Changing a nanobody against an inhibitor I9 domain

The target was an inhibitor I9 domain-containing protein from Porphyromonas crevioricanis: MAKIHPQLEQLLQTNEAKPMSVLLVMKEDSEVSSLGLQSYKTLTPNVISAILSPQEIRELSKKPEILAIEEDSEVEIL

The starting binder was this nanobody: EVQLVESGGGLVQPGGSLRLSCTTSTSISRAIILGWYRQAPGKQRELVASILRAGTPNYADSMKGRFTISRDNARNTVFLEMNNLTTEDTAVYYCNAVYRDSSGNPLSYWGQGTQVTVSS

Predicted structure:
């Protein structure tokens, strides 16, 4: 089961270096600090947002703490 | 200013099913997260299920396989289908919607709740 939403997967294939805002769904009782993120915003107890490069997104998708990743389409990076 | 109204709660026998609905006063297409939480007497409010804007669902481990969250953006409604209910599912169920304010910070709105009682 792919953790990366198909719409996000398409975006990662077209711009491999450009950071984008994503939503990360965390496993219950996971510590966000274990992810090593420099900055993030908590939206609910188990969903956070962060601006990440495609490489960072793919690395996070391999972590057991991460259940799913999708694009945060309401956030524009200026 | 976003109003959420839950419906569909009630009394059901163990093993039964219910479908909860939550209708919003504004478009849910811009909600980044929609969710269902519940609170049983003497317990803290807990996540039941959430669904992200692109449709990614998430379920609390104890509900996985029995409950289904979905969103119907055209009707400004989020649903929770609950199957194979037990007495441990008795609680007030709350709808939650998370939007962003003009600064990009999360704004969370809650409904008043609908009672679900599982009893023979």
């Amino acid at each position: 089961m792919a953790k990366i939403h198909p719409q996000l997967e398409q975006l990662l294939q077209t711009n491999e270096a450009k950071p984008m805002s994503v939503l990360l769904v965390m496993k219950e009782d996971s510590e966000v600090s274990s992810l090593g993120l420099q900055s993030y915003k908590t939206l609910t107890p188990n969903v956070i947002s962060a601006i990440l490069s495609p490489q960072e997104i793919r690395e996070l998708s391999k972590k057991p703490e991460i259940l799913a990743i999708e694009e945060d389409s309401e956030v524009e990076i200026l | 200013e976003v109003q959420l109204v839950e419906s569909g709660g009630g009394l059901v026998q163990p093993g039964g099913s219910l479908r909860l609905s939550c209708t919003t006063s504004t478009s849910i297409s811009r909600a980044i997260i929609l969710g269902w939480y519940r609170q049983a007497p003497g317990k803290q409010r807990e996540l039941v299920a959430s669904i992200l804007r692109a449709g990614t669902p998430n379920y609390a481990d104890s509900m996985k396989g029995r409950f289904t969250i979905s969103r119907d953006n055209a009707r400004n409604t989020v649903f929770l289908e609950m199957n194979n209910l037990t007495t441990e599912d008795t609680a007030v169920y709350y709808c939650n919607a998370v939007y962003r304010d003009s600064s990009g910070n999360p704004l969370s709105y809650w409904g008043q709740g609908t009672q679900v009682t599982v009893s023979s």

In the starting complex, the binder's I33, L52, N58 and P106 rested on a largely hydrophobic strand surface formed by target L23, V25, L43, T44 and V47. Beside it ran the target's acidic stretch from E70 to E74. The binder's CDR2 hydrogen-bonded to E70 and neighbouring H5, while its R30, R53 and R100 formed salt bridges with D72 or E74.

All structures were computed, and each outcome was inferred from a prediction model's rating of the interface, not measured. Numbering is sequential along each chain, without an antibody scheme. Every change was made in the binder and compared with the baseline, the best design up to that point.

Trial 1. A54->L + R100->I gave a predicted loss. In CDR2, leucine kept alanine's backbone hydrogen bonds to target H5 and E70 and added packing on E70. In CDR3, isoleucine only grazed target L43, where arginine had made a salt bridge to D72, a hydrogen bond to S49 and contact with V75. Losing those seemed the likelier cause, though the changes were not separated.

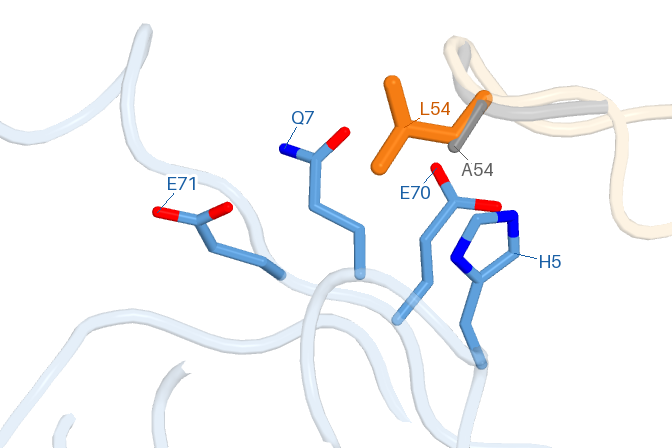
A54->L beside target H5, Q7, E70 and E71, with the old side chain gray, the new one orange and target residues blue. Dashes in these pictures mark polar contacts in a single prediction; the discussion ignores those that don't recur across predictions.

Trial 2. With A54->D, predicted affinity decreased sharply. Aspartate still touched target H5, but the backbone bond to E70 disappeared and the binder shifted, drawing its I33 off target L43 and T44 and its L52 off L23. A negative charge was probably unwelcome so near the acidic stretch.

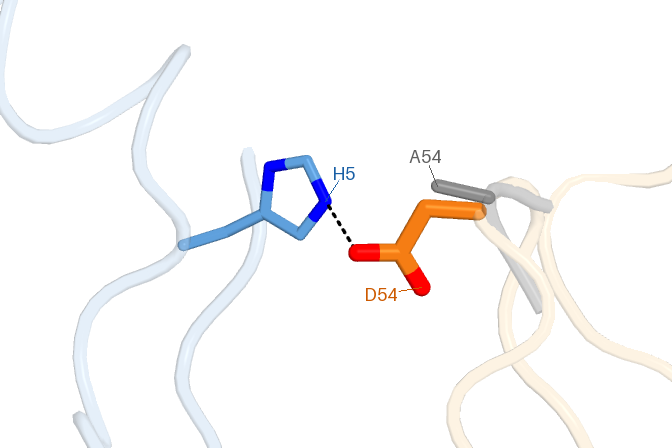
A54->D and target H5, with the old binder overlaid on the new pose.

Trial 3. T56->I was expected to be a much weaker binder. This CDR2 threonine had hydrogen-bonded to target E70, whereas isoleucine only packed against H5, A68 and E70. Covering a carboxylate while removing its hydroxyl partner was a plausible source of the penalty.

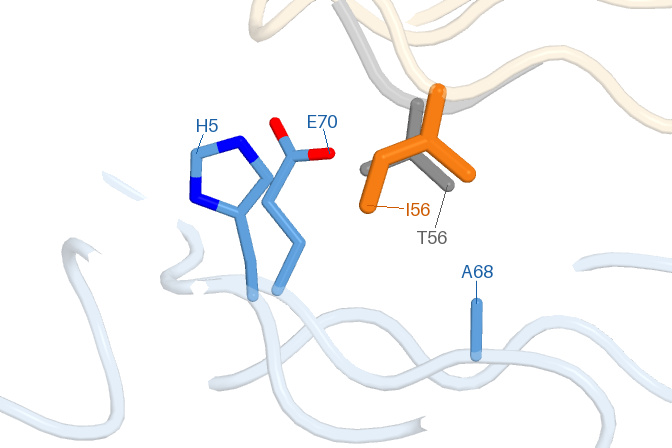
T56->I among target H5, A68 and E70.

Trial 4. L52->E + G104->E was inferior by the score. The CDR2 leucine had nestled against target L23, V25, V47 and E70. Glutamate kept only E70, setting two negative charges together, which probably hurt. In CDR3, position 104 lost its backbone bond to target K41, and the binder as a whole shifted.

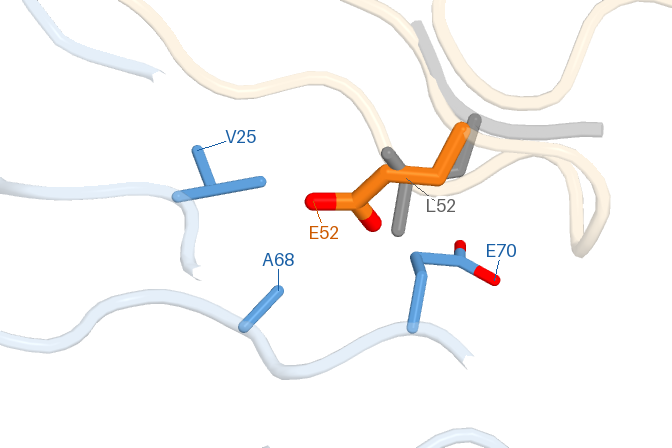
L52->E near target V25, A68 and E70, with the old binder overlaid on the new pose.

Trial 5. P106->A left predicted affinity about the same. Alanine lay against target L43 as the CDR3 proline had, and the backbone bond to target K41 passed from the binder's G104 to its S103. The proline ring was apparently dispensable.

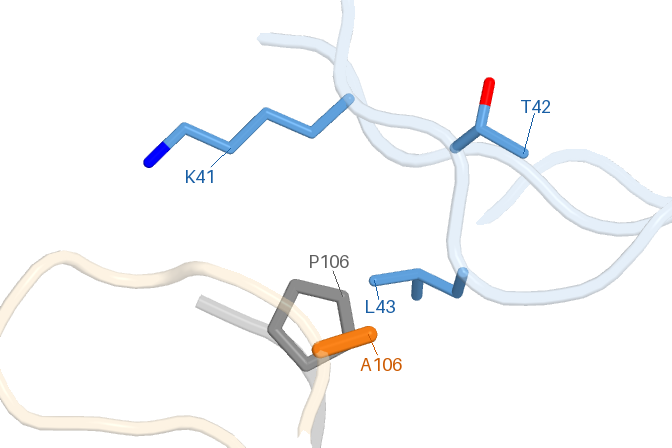
P106->A beside target K41, T42 and L43.

Trial 6. R53->L + N58->D, both in CDR2, scored level with the baseline. Leucine gave up arginine's salt bridge to target E74 and hydrogen bond to S73, but kept the backbone bond to E70 and packing on E74. Aspartate stayed on target V25 and gained a hydrogen bond to N46. Either the lost bonds mattered little or the new one compensated.

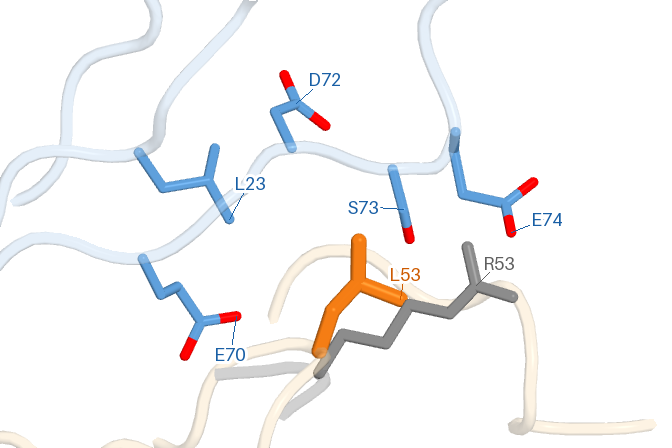
R53->L with target L23, E70, D72, S73 and E74.

Trial 7. N105->S brought neither a predicted gain nor a loss. The CDR3 asparagine had hydrogen-bonded to target K41, and the shorter serine found no lasting partner. That bond seemed to contribute little, as is common where water can take over.

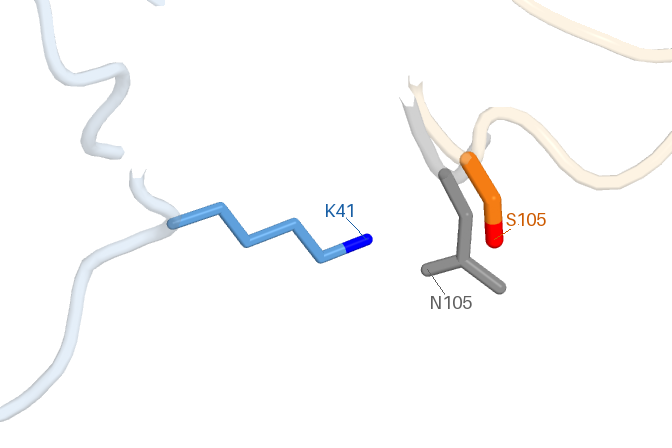
N105->S and target K41.

Trial 8. For R30->F + T56->N, the predicted loss was large. In CDR1, a salt bridge to target E74 gave way to phenylalanine lying against E76. Asparagine at 56 bonded to target E70 through the backbone, in place of threonine's hydrogen bond, and the binder's R100 lost target S49 and V75. Both changes disturbed polar contacts with the acidic stretch, so either could have been responsible.

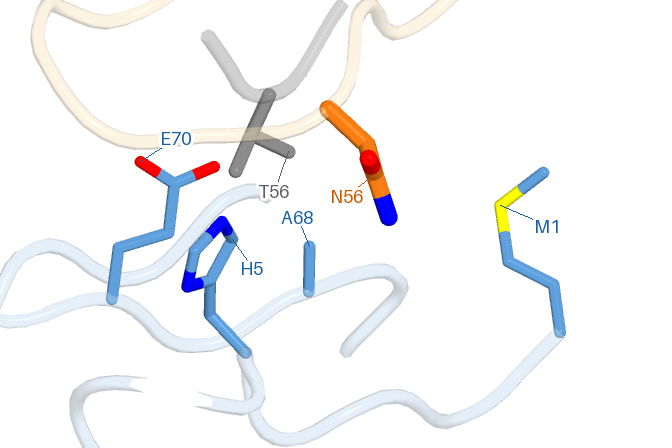
T56->N with target M1, H5, A68 and E70.

Trial 9. I33->F + G55->V was far inferior by the score. Phenylalanine in CDR1 retained target T44 and V47 but lost L43. Valine in CDR2 hardly met the target, much like the glycine before it. The binder moved, breaking the bond from its T56 to target E70. The ring may have been too bulky, or the loop may have needed glycine's flexibility.

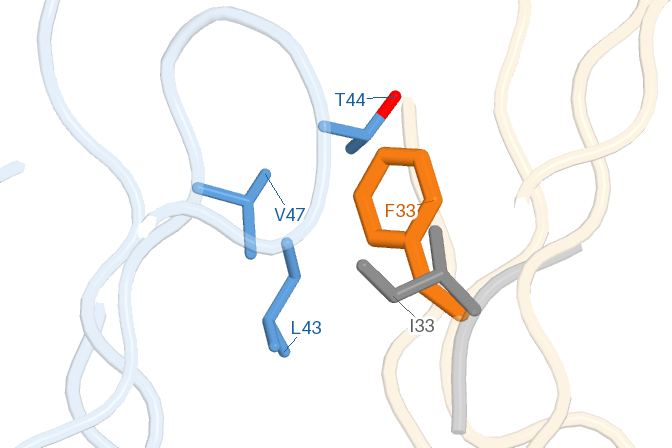
I33->F against target L43, T44 and V47.

Trial 10. A54->G + G104->Y was expected to bind about as well as the baseline. Glycine lost alanine's packing on target H5 but kept both backbone bonds, to H5 and E70. Tyrosine likewise kept the backbone bond to target K41 and added contact with V75. Preserving the main-chain bonds may have been enough at both positions.

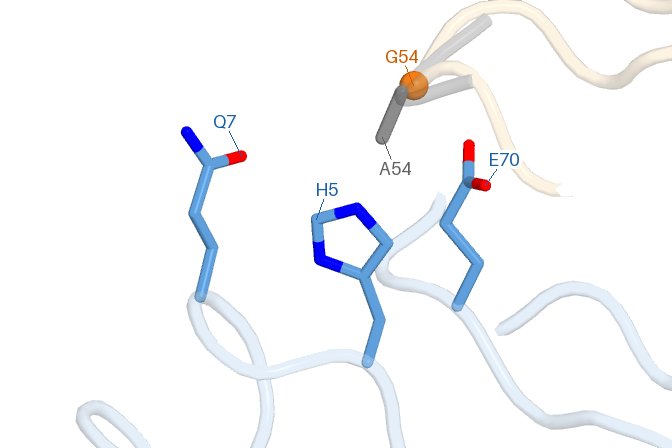
A54->G near target H5, Q7 and E70.

Trial 11. Predicted affinity decreased with T56->R + P106->Y. Tyrosine extended proline's contact with target L43 to K41, S49 and D72, hydrogen-bonding to the last two. Arginine, however, abandoned target E70 for A68 and the backbone of A2, and the binder's A54 lost both backbone bonds. The richer CDR3 contacts apparently could not repay the disruption in CDR2.

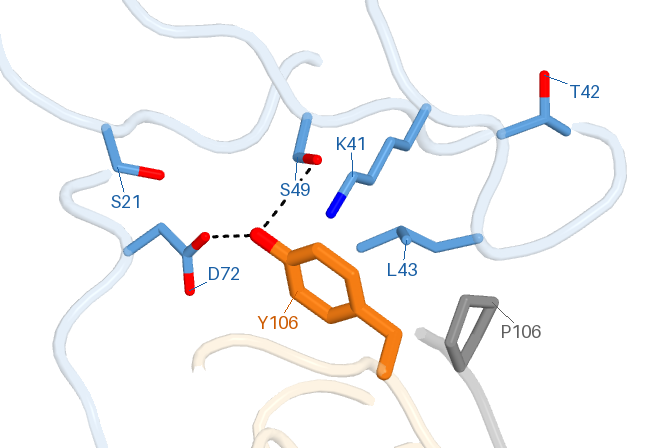
P106->Y among target S21, K41, T42, L43, S49 and D72.

Trial 12. I32->R + N58->Y gave a predicted gain and became the baseline. In CDR1, isoleucine had only brushed target L23 and L43, whereas arginine laid its long chain on L43 and formed a salt bridge with D72. In CDR2, tyrosine extended the contact with target V25 to N46 and L67. Both suited their surroundings, a positive charge by an acid and a ring on a hydrophobic edge, so neither could take sole credit.

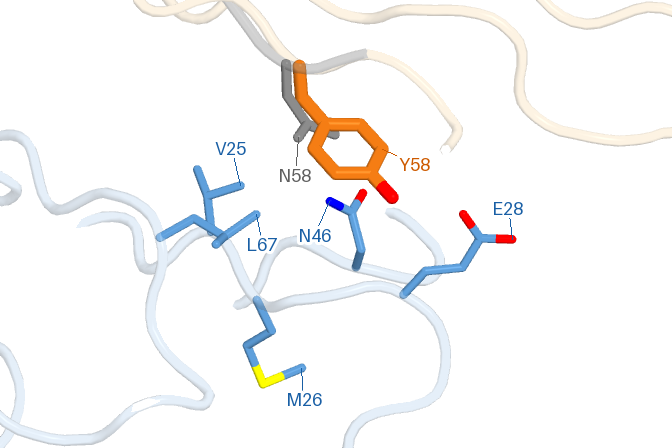
N58->Y with target V25, M26, E28, N46 and L67.

Trial 13. Y58->R + S103->H was expected to be a weaker binder than this new baseline. Arginine kept target V25 and N46, even hydrogen-bonding to N46, but lost L67. Position 103 in CDR3 only skimmed target K41 before and after, which pointed to the missing tyrosine ring as the likelier cause.

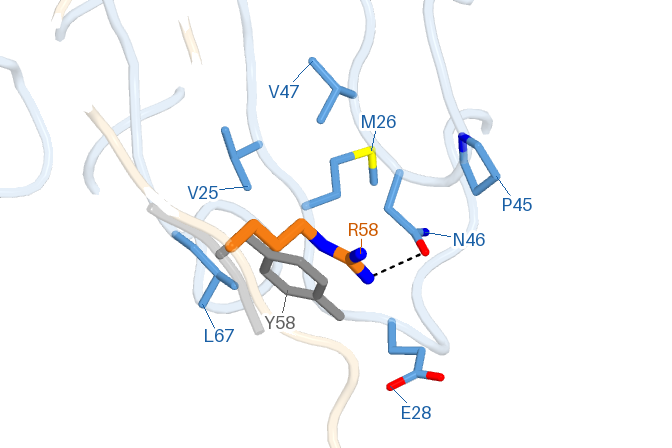
Y58->R with target V25, M26, E28, P45, N46, V47 and L67.

Trial 14. With A54->R + P106->V, predicted affinity increased, and both changes were carried forward. Arginine preserved the backbone bonds to target H5 and E70, reached Q7 with packing and a hydrogen bond, and formed a salt bridge with E71. Valine stayed on target L43 but lost proline's contact with K41. Since aspartate at 54 had fared badly, charge complementarity was an attractive explanation, although arginine was not tested alone.

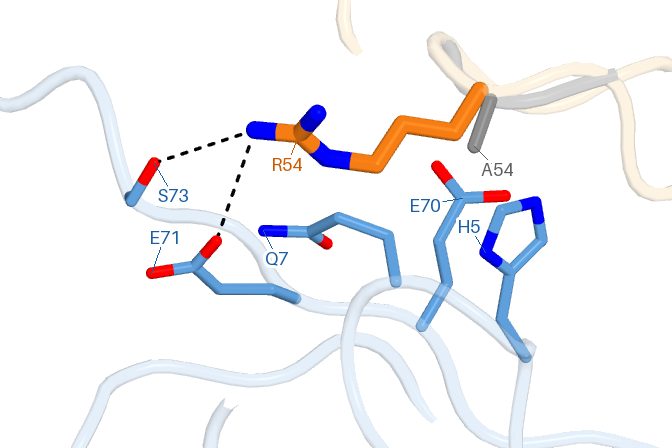
A54->R with target H5, Q7, E70, E71 and S73.

Trial 15. T56->H + S102->K produced a large predicted loss. Threonine had by now been holding target E70 through both backbone and side chain, and histidine made no consistent contact at all. Position 102 in CDR3 remained on the fringe of target E76. The broken grip on E70 was the more probable explanation.

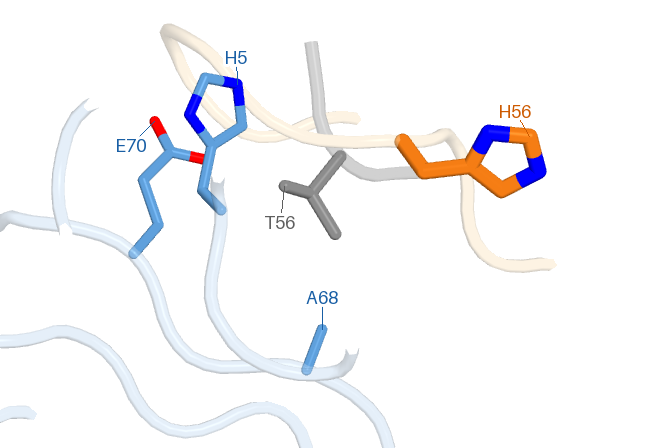
T56->H near target H5, A68 and E70.

Trial 16. P57->L was superior by the score and became the baseline. Neither residue at this CDR2 position had a stable contact with the target. Elsewhere, the binder's V98 regained target L43, while its L52 lost V47 and its R54 lost the hydrogen bond to Q7. The contacts did not explain the gain, though removing proline may have relaxed the loop.

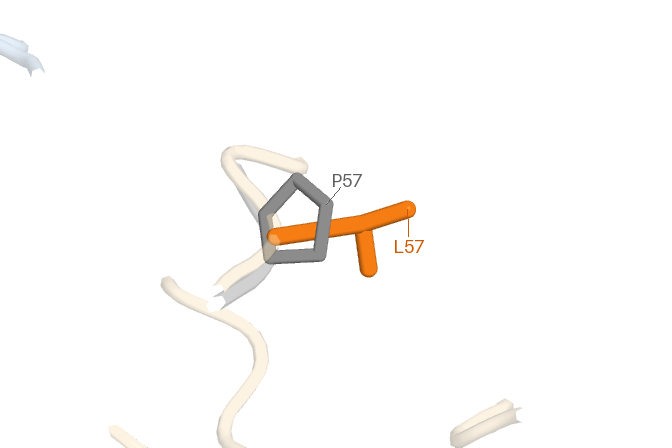
P57->L, with no target residue close enough to be drawn.

Trial 17. The outcome of T56->N + V98->F was a predicted loss. Asparagine kept a hydrogen bond to target E70 and touched A68, but lacked threonine's backbone bond. In CDR3, phenylalanine added target T44 to valine's contact with L43, while the binder's R32 lost L43 and its G104 lost K41. Crowding by the ring or a poorer fit at 56 could each have contributed.

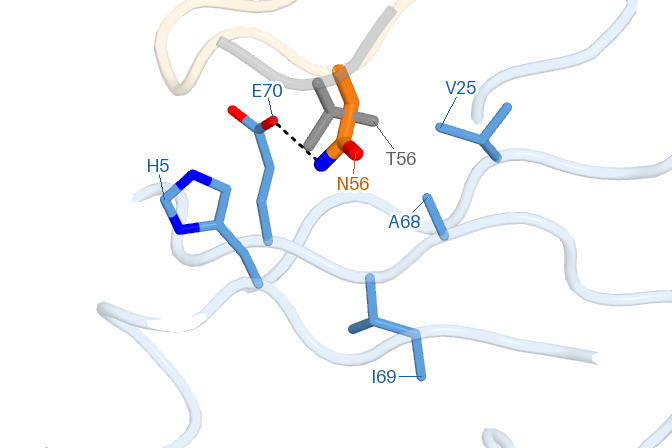
T56->N with target H5, V25, A68, I69 and E70.

Trial 18. T26->L + S102->L made no clear difference to predicted affinity. Both original residues had scarcely reached the target's C-terminal tail. The CDR1 leucine now packed on target I77 and the CDR3 leucine on L78, but this extra hydrophobic contact at the periphery seemed to add little.

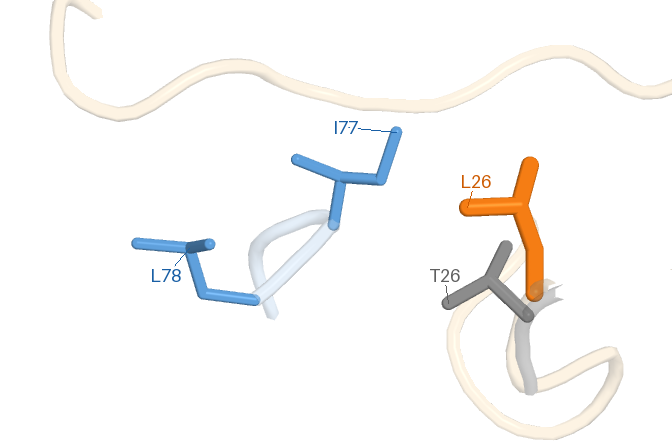
T26->L beside target I77 and L78.

The best design was the one from trial 16, carrying I32->R + A54->R + P57->L + N58->Y + P106->V. Its interface was confidently modelled, and it was expected to be a much stronger binder than the starting nanobody.

Its sequence was: EVQLVESGGGLVQPGGSLRLSCTTSTSISRARILGWYRQAPGKQRELVASILRRGTLYYADSMKGRFTISRDNARNTVFLEMNNLTTEDTAVYYCNAVYRDSSGNVLSYWGQGTQVTVSS

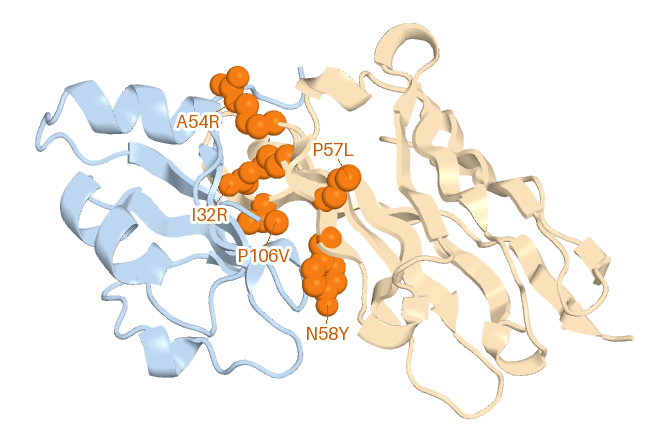
The whole final complex, with the target pale blue, the binder pale orange and side chains that differ from the start as orange spheres.

So what did this target want? Above all, the predictions favored CDR2 anchored on target E70 and H5, through the backbone of binder positions 53 and 54 and through threonine at 56. Every design replacing that threonine fared worse, although only isoleucine was tested alone. Around the anchor, they favored arginines at binder positions 32, 54 and 100, paired with target D72 and E71.

On the strand surface, the predictions favored aliphatic residues at binder positions 33 and 52, a small nonpolar one at 106 and tyrosine at 58, together covering target L23, V25, L43, V47 and L67. Leucine was preferred to proline at 57, for unclear reasons. Target I77 lay against the binder's V2, Y99, L107 and Y109, whose importance went untested.

The things to avoid, by these predictions, were acidic side chains near target E70, at binder positions 52 and 54, and anything that loosened the CDR2 hydrogen bonds. Designs with phenylalanine at 30, 33 or 98 also lost ground, though always alongside another change, and further packing on the target's tail brought no predicted benefit.